# Mutations in an antibody Fv against immunity protein Imm1

The target was immunity protein Imm1 from Pseudomonadota, or possibly one domain of it: MSDVIFVVETEERALTVYPGEAEAVAYCEGLDVEAAVWLFWASDGSPLQPEFTIPNTRGGFIVGNGTYHLVPAAPDHHAPLSEALDEILRLEPNPFFGSLGDIRTHLRRDAG

The starting binder was an antibody Fv: VH: QVQLQESGPGLVKPSETLSLTCTVSGFSVSEANWHWVRQAPGKGLEWLGVIILRVLTKYNTPFTSRLTISVDTSKNQFSLKLSSVTAADTAVYYCARVEKRTLDHWGQGTLVTVSS VL: EIVLTQSPDFQSVTPKEKVTITCRASQSVSNKLHWYQQKPDQSPKLLIKHASTLESGIPSRFSGSGSGTDFTLTINSLEAEDAATYYCQQSIRFPYTFGQGTKLEIK

The two are predicted to dock like this:
Amino acid sequence: MSDVIFVVETEERALTVYPGEAEAVAYCEGLDVEAAVWLFWASDGSPLQPEFTIPNTRGGFIVGNGTYHLVPAAPDHHAPLSEALDEILRLEPNPFFGSLGDIRTHLRRDAG
Amino acid sequence: QVQLQESGPGLVKPSETLSLTCTVSGFSVSEANWHWVRQAPGKGLEWLGVIILRVLTKYNTPFTSRLTISVDTSKNQFSLKLSSVTAADTAVYYCARVEKRTLDHWGQGTLVTVSS
Amino acid sequence: EIVLTQSPDFQSVTPKEKVTITCRASQSVSNKLHWYQQKPDQSPKLLIKHASTLESGIPSRFSGSGSGTDFTLTINSLEAEDAATYYCQQSIRFPYTFGQGTKLEIK
């Protein structure tokens, strides 16, 4: 099984599961990431945060997405996915998990 | 309808911790993200911070070392603690809900005075 | 941090006149600029969201325009009840910031 990336849209409280970092980053644009529209976790539920290599641009005429990759989050950035699951209203269809309950079971078996 | 109500002591001594609670009615505290905003007497609005999915907090820069926002889902409440207060922290404190990045519901506000 | 600068700070206005309040952002905020009204001794109330969308229950005499760095709140026929302080606020990035406010009084 590839290492999935869990992503939550924080306003709609929808969880999406991507097959890897490249897919997650491609669908979660840098301006929205910086605005905390998207939160990321690794396959074991540990928090991830963006590390920008090219910053977002906010000029008078130009607003442009930067380039980032995902790294382990600082300890106080956000909590593990297991603590956020009760706040999630919807799991988007995906080939890895059929329900939020399946994700909860997965996180217990990985135990960290 | 959604209603927000701030509660807590109106008077706090300097160097102590200001503690406020926002009670949410008509809506689950687990289904939105929650802000605190304050307004010193005769001054403008100052954003303090937000708690998102109860796992992520963002605080305004001057408050990063003194401010804690938390949620109590069993009481349908969220709260603010501001440590080491001074007279500069005297203000009306508002709790608010965010919807699509807007503060669409506000509590009535509660005045907290920091004085000996 | 994105600084929002409103103009004017204060305006004394005659009922029925058109009033324009501006908000200038130090960086582009796209359409993530919102307007609030605060009457004396009351909580702020959301008027305009996302630069130009009127919040439900707000009179149609209020409108908003702009994008990027330059935004305008317009009151098309001022009513006495519109005497208040008006704030713009950006939500494109943390920390969220408010403008310093524009106080309107009735002549």

Residues are numbered sequentially along each chain, not by an antibody convention. The site included target strand residues V8, R13 and L39, loops around T10 to E12, R58 and H77 to A79, and a helix carrying E83, A84 and E87. Heavy-chain CDR-H1 and CDR-H2 met the strands and this helix, CDR-H3 faced acidic target residues E11, E12 and D32, and the light chain lay against target A35, A36 and R58.

All structures and outcomes were computed, not measured, with each effect inferred by comparing predicted interfaces. Each mutant was made from, and judged against, the best design so far, called the incumbent.

## 1. Light-chain I to G at position 92

Light-chain I92, in CDR-L3, only grazed target A35 and R58. The glycine mutant was a better predicted binder and became the incumbent. G92 made a backbone hydrogen bond to target R58, suggesting that removing a little-used, branched side chain let the main chain settle more favorably.

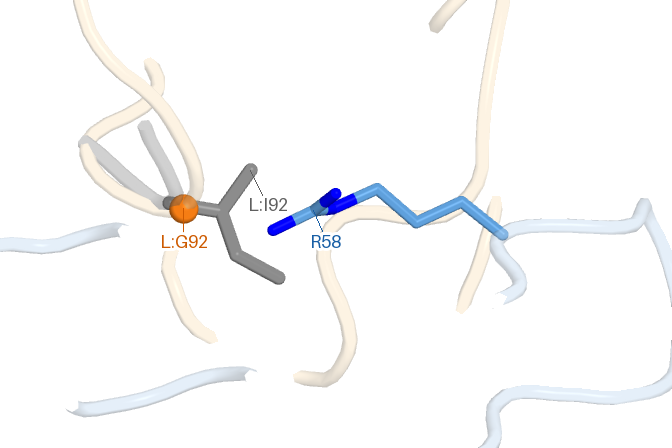
Light-chain I to G at position 92 beside target R58, with the old side chain gray, the new residue orange and target residues blue. Only one of the repeated predictions is pictured each time, with dashes for its possible hydrogen bonds; only those that persist from model to model count as bonds in the text.

## 2. Heavy-chain L to H at position 53

Heavy-chain L53, in CDR-H2, rested against target V8, T10, R13 and E87. Histidine was predicted to be strongly deleterious, and leucine stayed. The mutant could not be placed reliably on the target, but a polar ring was probably a poor substitute for leucine's aliphatic packing.

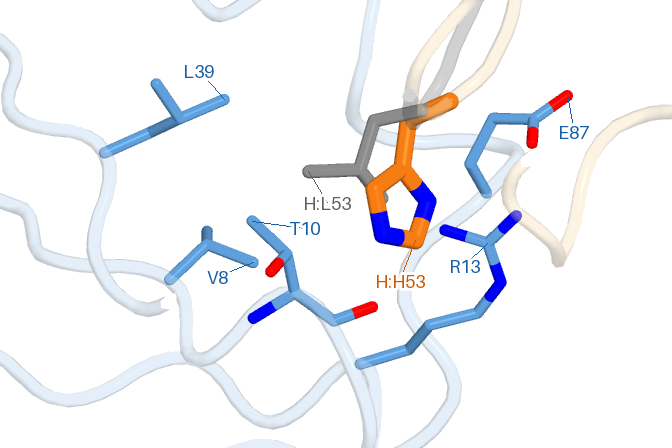
Heavy-chain L to H at position 53, laid onto the earlier pose, with target V8, T10, R13, L39 and E87.

## 3. Light-chain R to P at position 93

Light-chain R93, in CDR-L3, formed a salt bridge with target E34 but also lay against the positively charged target R58. Proline brought a predicted gain and was carried forward. It kept the packing against R58 and gave up the salt bridge. Relief of charge repulsion, perhaps with a stiffer loop, apparently outweighed that cost.

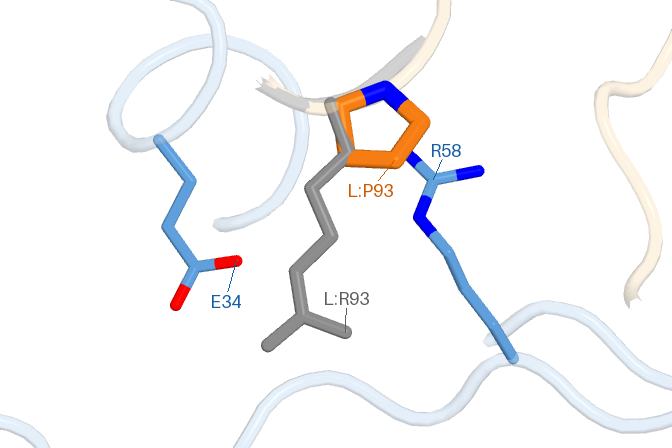
Light-chain R to P at position 93, with target E34 and R58.

## 4. Heavy-chain V to I at position 55

Heavy-chain V55, in CDR-H2, shared a backbone-to-backbone hydrogen bond with target A79 and nestled against A79, E83 and A84. The isoleucine mutant scored far below the incumbent and was dropped. I55 touched target W41, H78 and A79, without the hydrogen bond. Heavy-chain S30 and R54 also lost their hydrogen bonds to target E87 and E83, respectively, and heavy-chain L53 lost contact with target V8. The space seemed too tight for even one more carbon.

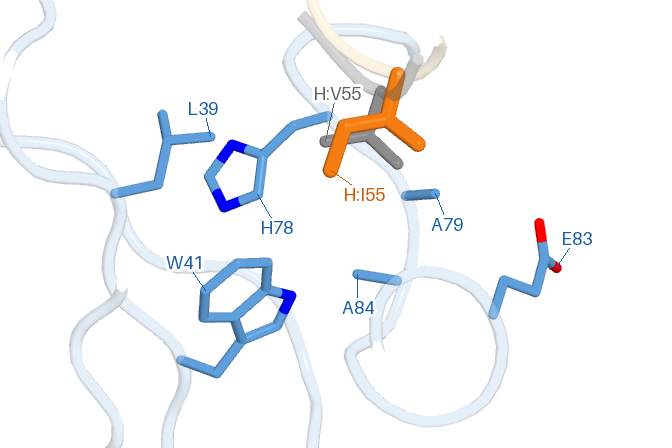
Heavy-chain V to I at position 55, with target L39, W41, H78, A79, E83 and A84.

## 5. Heavy-chain E to M at position 31 and A to W at position 32

Both original CDR-H1 residues made backbone hydrogen bonds to target R13, and heavy-chain E31 also touched target L89. The double mutant was a poorer predicted binder and was not kept. Methionine and tryptophan preserved these contacts, leaving the loss unexplained and attributable to neither mutation in particular.

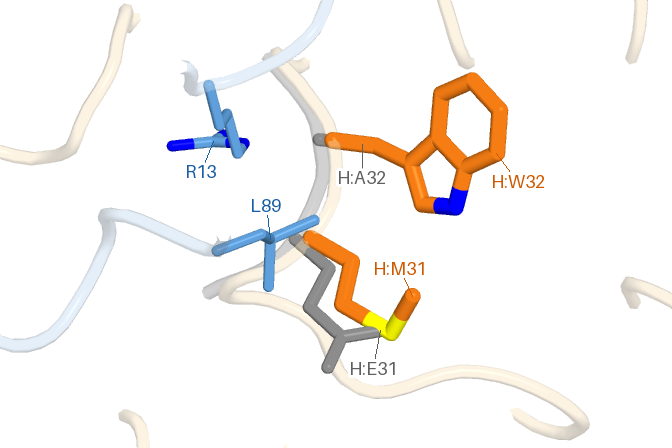
Heavy-chain E to M at position 31 and A to W at position 32, with target R13 and L89.

## 6. Heavy-chain L to W at position 53

In the incumbent, heavy-chain L53 packed against target V8 and R13. Tryptophan caused a large predicted loss, so leucine remained. No dependable binding pose emerged. Together with the histidine result, this suggested a space shaped for an aliphatic side chain and ill suited to rigid rings.

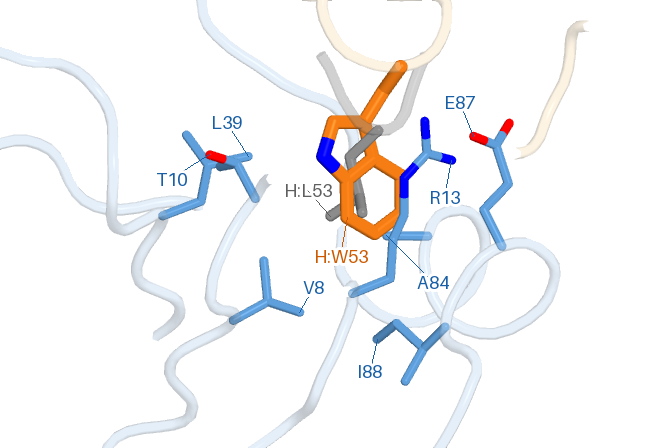
Heavy-chain L to W at position 53, with target V8, T10, R13, L39, A84, E87 and I88.

## 7. Light-chain Q to W at position 27

Light-chain Q27, in CDR-L1, leaned on target R58. The mutation was predicted to destabilize the complex and was discarded. Tryptophan touched target G59 as well as R58, so lost contact did not explain the result. The bulky ring may have been awkward to accommodate beside this target loop.

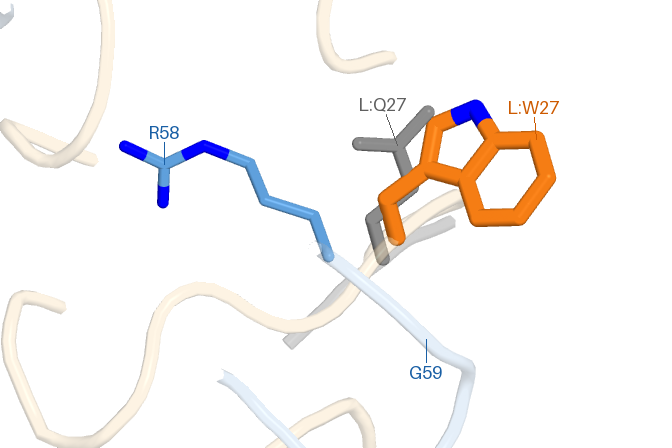
Light-chain Q to W at position 27, with target R58 and G59.

## 8. Heavy-chain R to Y at position 54

Heavy-chain R54, in CDR-H2, lay along target E87, formed a salt bridge with it and hydrogen-bonded to the backbone of target E83. With tyrosine, the Fv was a far poorer predicted binder, and the incumbent stood. The mutant's placement was uncertain. A neutral ring presumably could not replace arginine's charge and reach at this acidic helix.

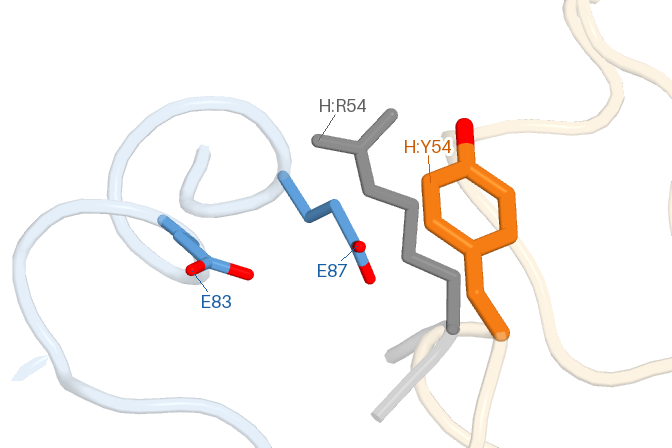
Heavy-chain R to Y at position 54, with target E83 and E87.

## 9. Heavy-chain L to Y at position 56

Heavy-chain L56, in CDR-H2, contacted target L39, H77 and H78. Tyrosine was predicted to stabilize the complex and joined the incumbent. It retained those neighbors and also reached target A36, probably because its longer, flat side chain covered more of the patch.

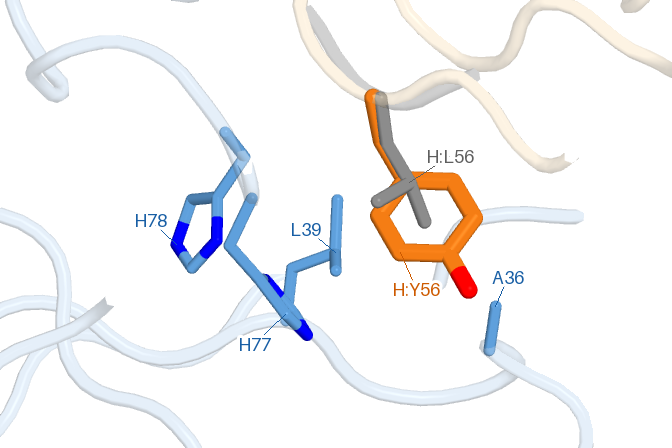
Heavy-chain L to Y at position 56, with target A36, L39, H77 and H78.

## 10. Heavy-chain R to S at position 101 and light-chain G to A at position 92

Heavy-chain R101, in CDR-H3, formed salt bridges with target E11 and D32, while light-chain G92 now only brushed target A35 and R58. This mutant scored below the incumbent and was set aside. S101 made a backbone hydrogen bond to target E11, and A92 remained marginal. Losing the salt bridges was a plausible cause, although neither mutation was tested alone.

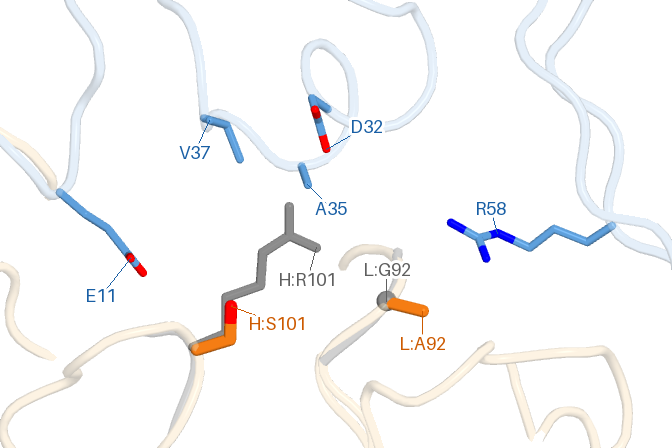
Heavy-chain R to S at position 101 and light-chain G to A at position 92, with target E11, D32, A35, V37 and R58.

## 11. Heavy-chain K to N at position 100 and light-chain G to I at position 92

Heavy-chain K100, in CDR-H3, formed a salt bridge with target E12, and light-chain G92 skimmed target A35 and R58. The pair was predicted to be deleterious and was rejected. N100 made a backbone hydrogen bond to target E11 in place of the bridge, and heavy-chain R101 gained a similar bond. I92 grazed only target A35, while light-chain S28 lost its backbone hydrogen bond to target R58. Mutant 1 suggested that restoring isoleucine contributed, but the two effects were not separated here.

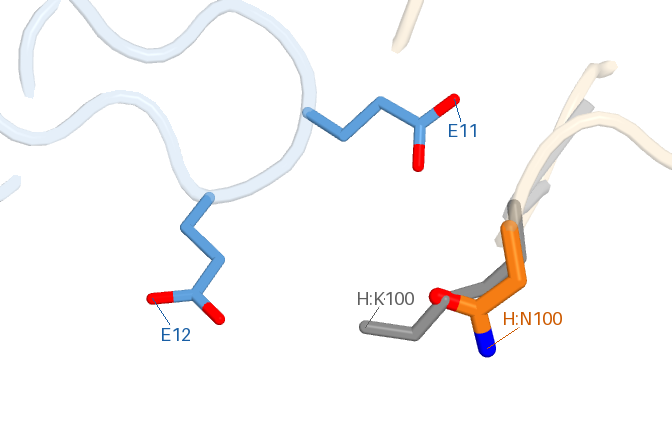
Heavy-chain K to N at position 100, with target E11 and E12.

## 12. Heavy-chain N to E at position 33

Heavy-chain N33, in CDR-H1, hydrogen-bonded to target R13 and the backbone of target T10. A large predicted loss followed, and asparagine was retained. Glutamate made neither bond and scarcely reached T10. Heavy-chain R101 lost its salt bridge with target D32, and the bond between light-chain S28 and target R58 became backbone-to-backbone. The position probably needed a short amide that, unlike glutamate, could both donate and accept hydrogen bonds.

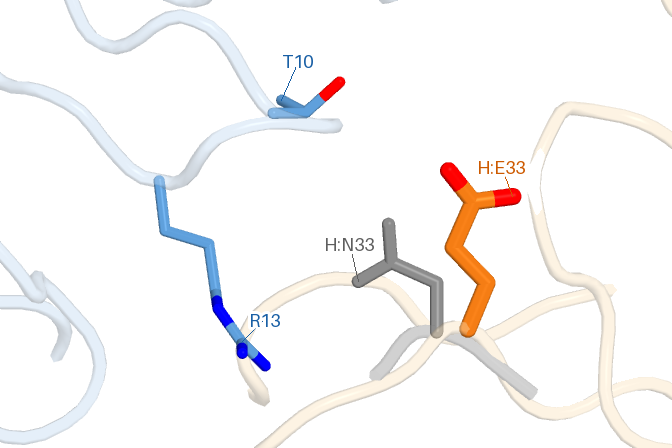
Heavy-chain N to E at position 33, with target T10 and R13.

## 13. Heavy-chain E to K at position 99

Heavy-chain E99, in CDR-H3, had no persistent contact with the target. The charge reversal was predicted to be neutral, and the incumbent was unchanged. Lysine found no stable partner either, and heavy-chain K100 lost its salt bridge with target E12. That bridge may have mattered little, or a more favorable overall charge may have offset its loss.

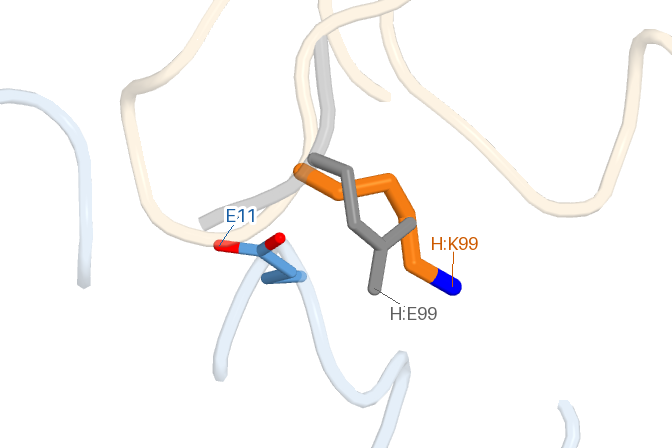
Heavy-chain E to K at position 99, with target E11.

## 14. Heavy-chain E to K at position 99 and light-chain K to Y at position 32

Neither heavy-chain E99 nor light-chain K32, in CDR-L1, consistently touched the target. The double mutant scored above the incumbent and replaced it. K99 just reached target E11, and Y32 made no lasting contact. Heavy-chain K100 gained a backbone hydrogen bond to target E11, while heavy-chain R101 lost its salt bridge there. These contacts did not readily explain the gain. Comparison with mutant 13 implicated the tyrosine, although whether it needed K99 remained unknown.

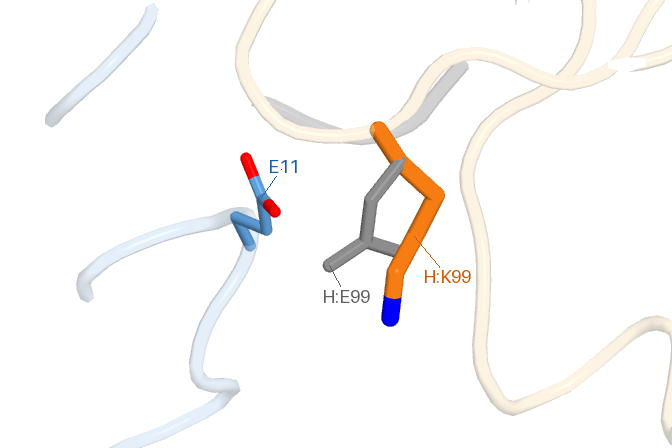
Heavy-chain E to K at position 99 in the double mutant, with target E11.

## 15. Heavy-chain I to W at position 52

Heavy-chain I52, in CDR-H2, sat against target T10. Tryptophan was predicted to destabilize the complex severely and was not adopted. It touched target T10, R13 and E87 in a shifted pose. Heavy-chain V55 now met target E87, and heavy-chain K58 and R101 bonded to the backbones of target H77 and A35, respectively. However, heavy-chain S30 and A32 lost their hydrogen bonds to target R13, and S30 its bond to target E87. The large ring probably pried CDR-H1 from its partners.

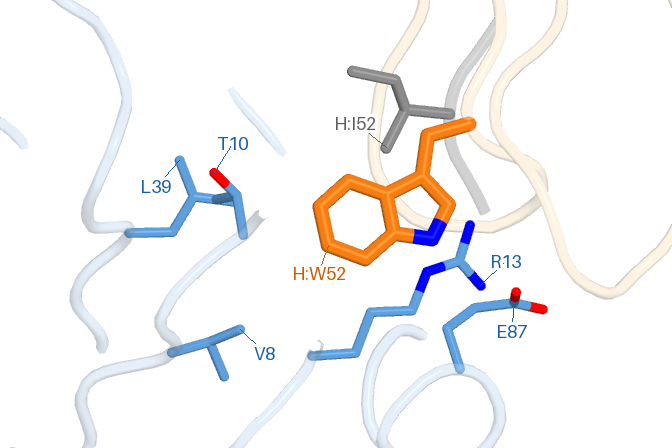
Heavy-chain I to W at position 52, with the old binder laid onto the new pose beside target V8, T10, R13, L39 and E87.

## 16. Heavy-chain K to D at position 100

Heavy-chain K100 now engaged target E11 through a backbone hydrogen bond. Aspartate scored about level with the incumbent, which was kept. The bond persisted although D100 brought a negative charge close to E11, suggesting that the main chain mattered more here than the side chain.

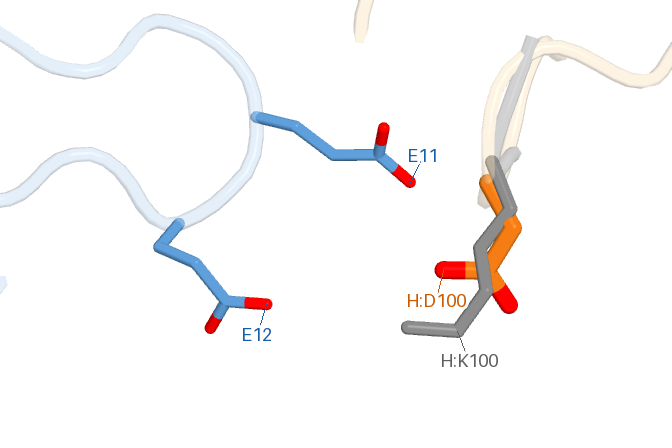
Heavy-chain K to D at position 100, with target E11 and E12.

## The resulting design

Mutant 14 was the best overall, a far better predicted binder than the start, with a confidently modelled interface. It carried heavy-chain L to Y at position 56 and E to K at position 99, plus light-chain K to Y at position 32, I to G at position 92 and R to P at position 93.

Its sequence was: VH: QVQLQESGPGLVKPSETLSLTCTVSGFSVSEANWHWVRQAPGKGLEWLGVIILRVYTKYNTPFTSRLTISVDTSKNQFSLKLSSVTAADTAVYYCARVKKRTLDHWGQGTLVTVSS VL: EIVLTQSPDFQSVTPKEKVTITCRASQSVSNYLHWYQQKPDQSPKLLIKHASTLESGIPSRFSGSGSGTDFTLTINSLEAEDAATYYCQQSGPFPYTFGQGTKLEIK

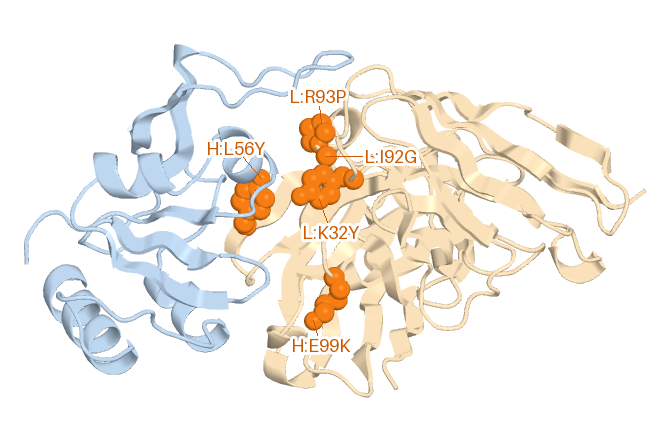
The whole final complex, with the target pale blue, the binder pale orange and side chains that differ from the start as orange spheres.

## What Imm1 wanted from a binder

The predictions favored an interface carried by CDR-H2 and CDR-H1. On the heavy chain, this meant closely fitting aliphatic side chains at positions 52, 53 and 55, arginine at 54 against the acidic target helix, and tyrosine at 56. Heavy-chain N33 supplied hydrogen bonds to target T10 and R13, supported by heavy-chain S30 and A32. Heavy-chain position 100 tolerated either charge in the final design.

Near target R58, the predictions favored glycine at light-chain position 92 and uncharged proline at 93, with light-chain F94 covering target A35 and A36. Light-chain Y32 was predicted to be beneficial alongside heavy-chain K99.

They disfavored aromatic rings at heavy-chain positions 52 to 54, extra bulk at 55 and glutamate at 33, as well as tryptophan at light-chain position 27.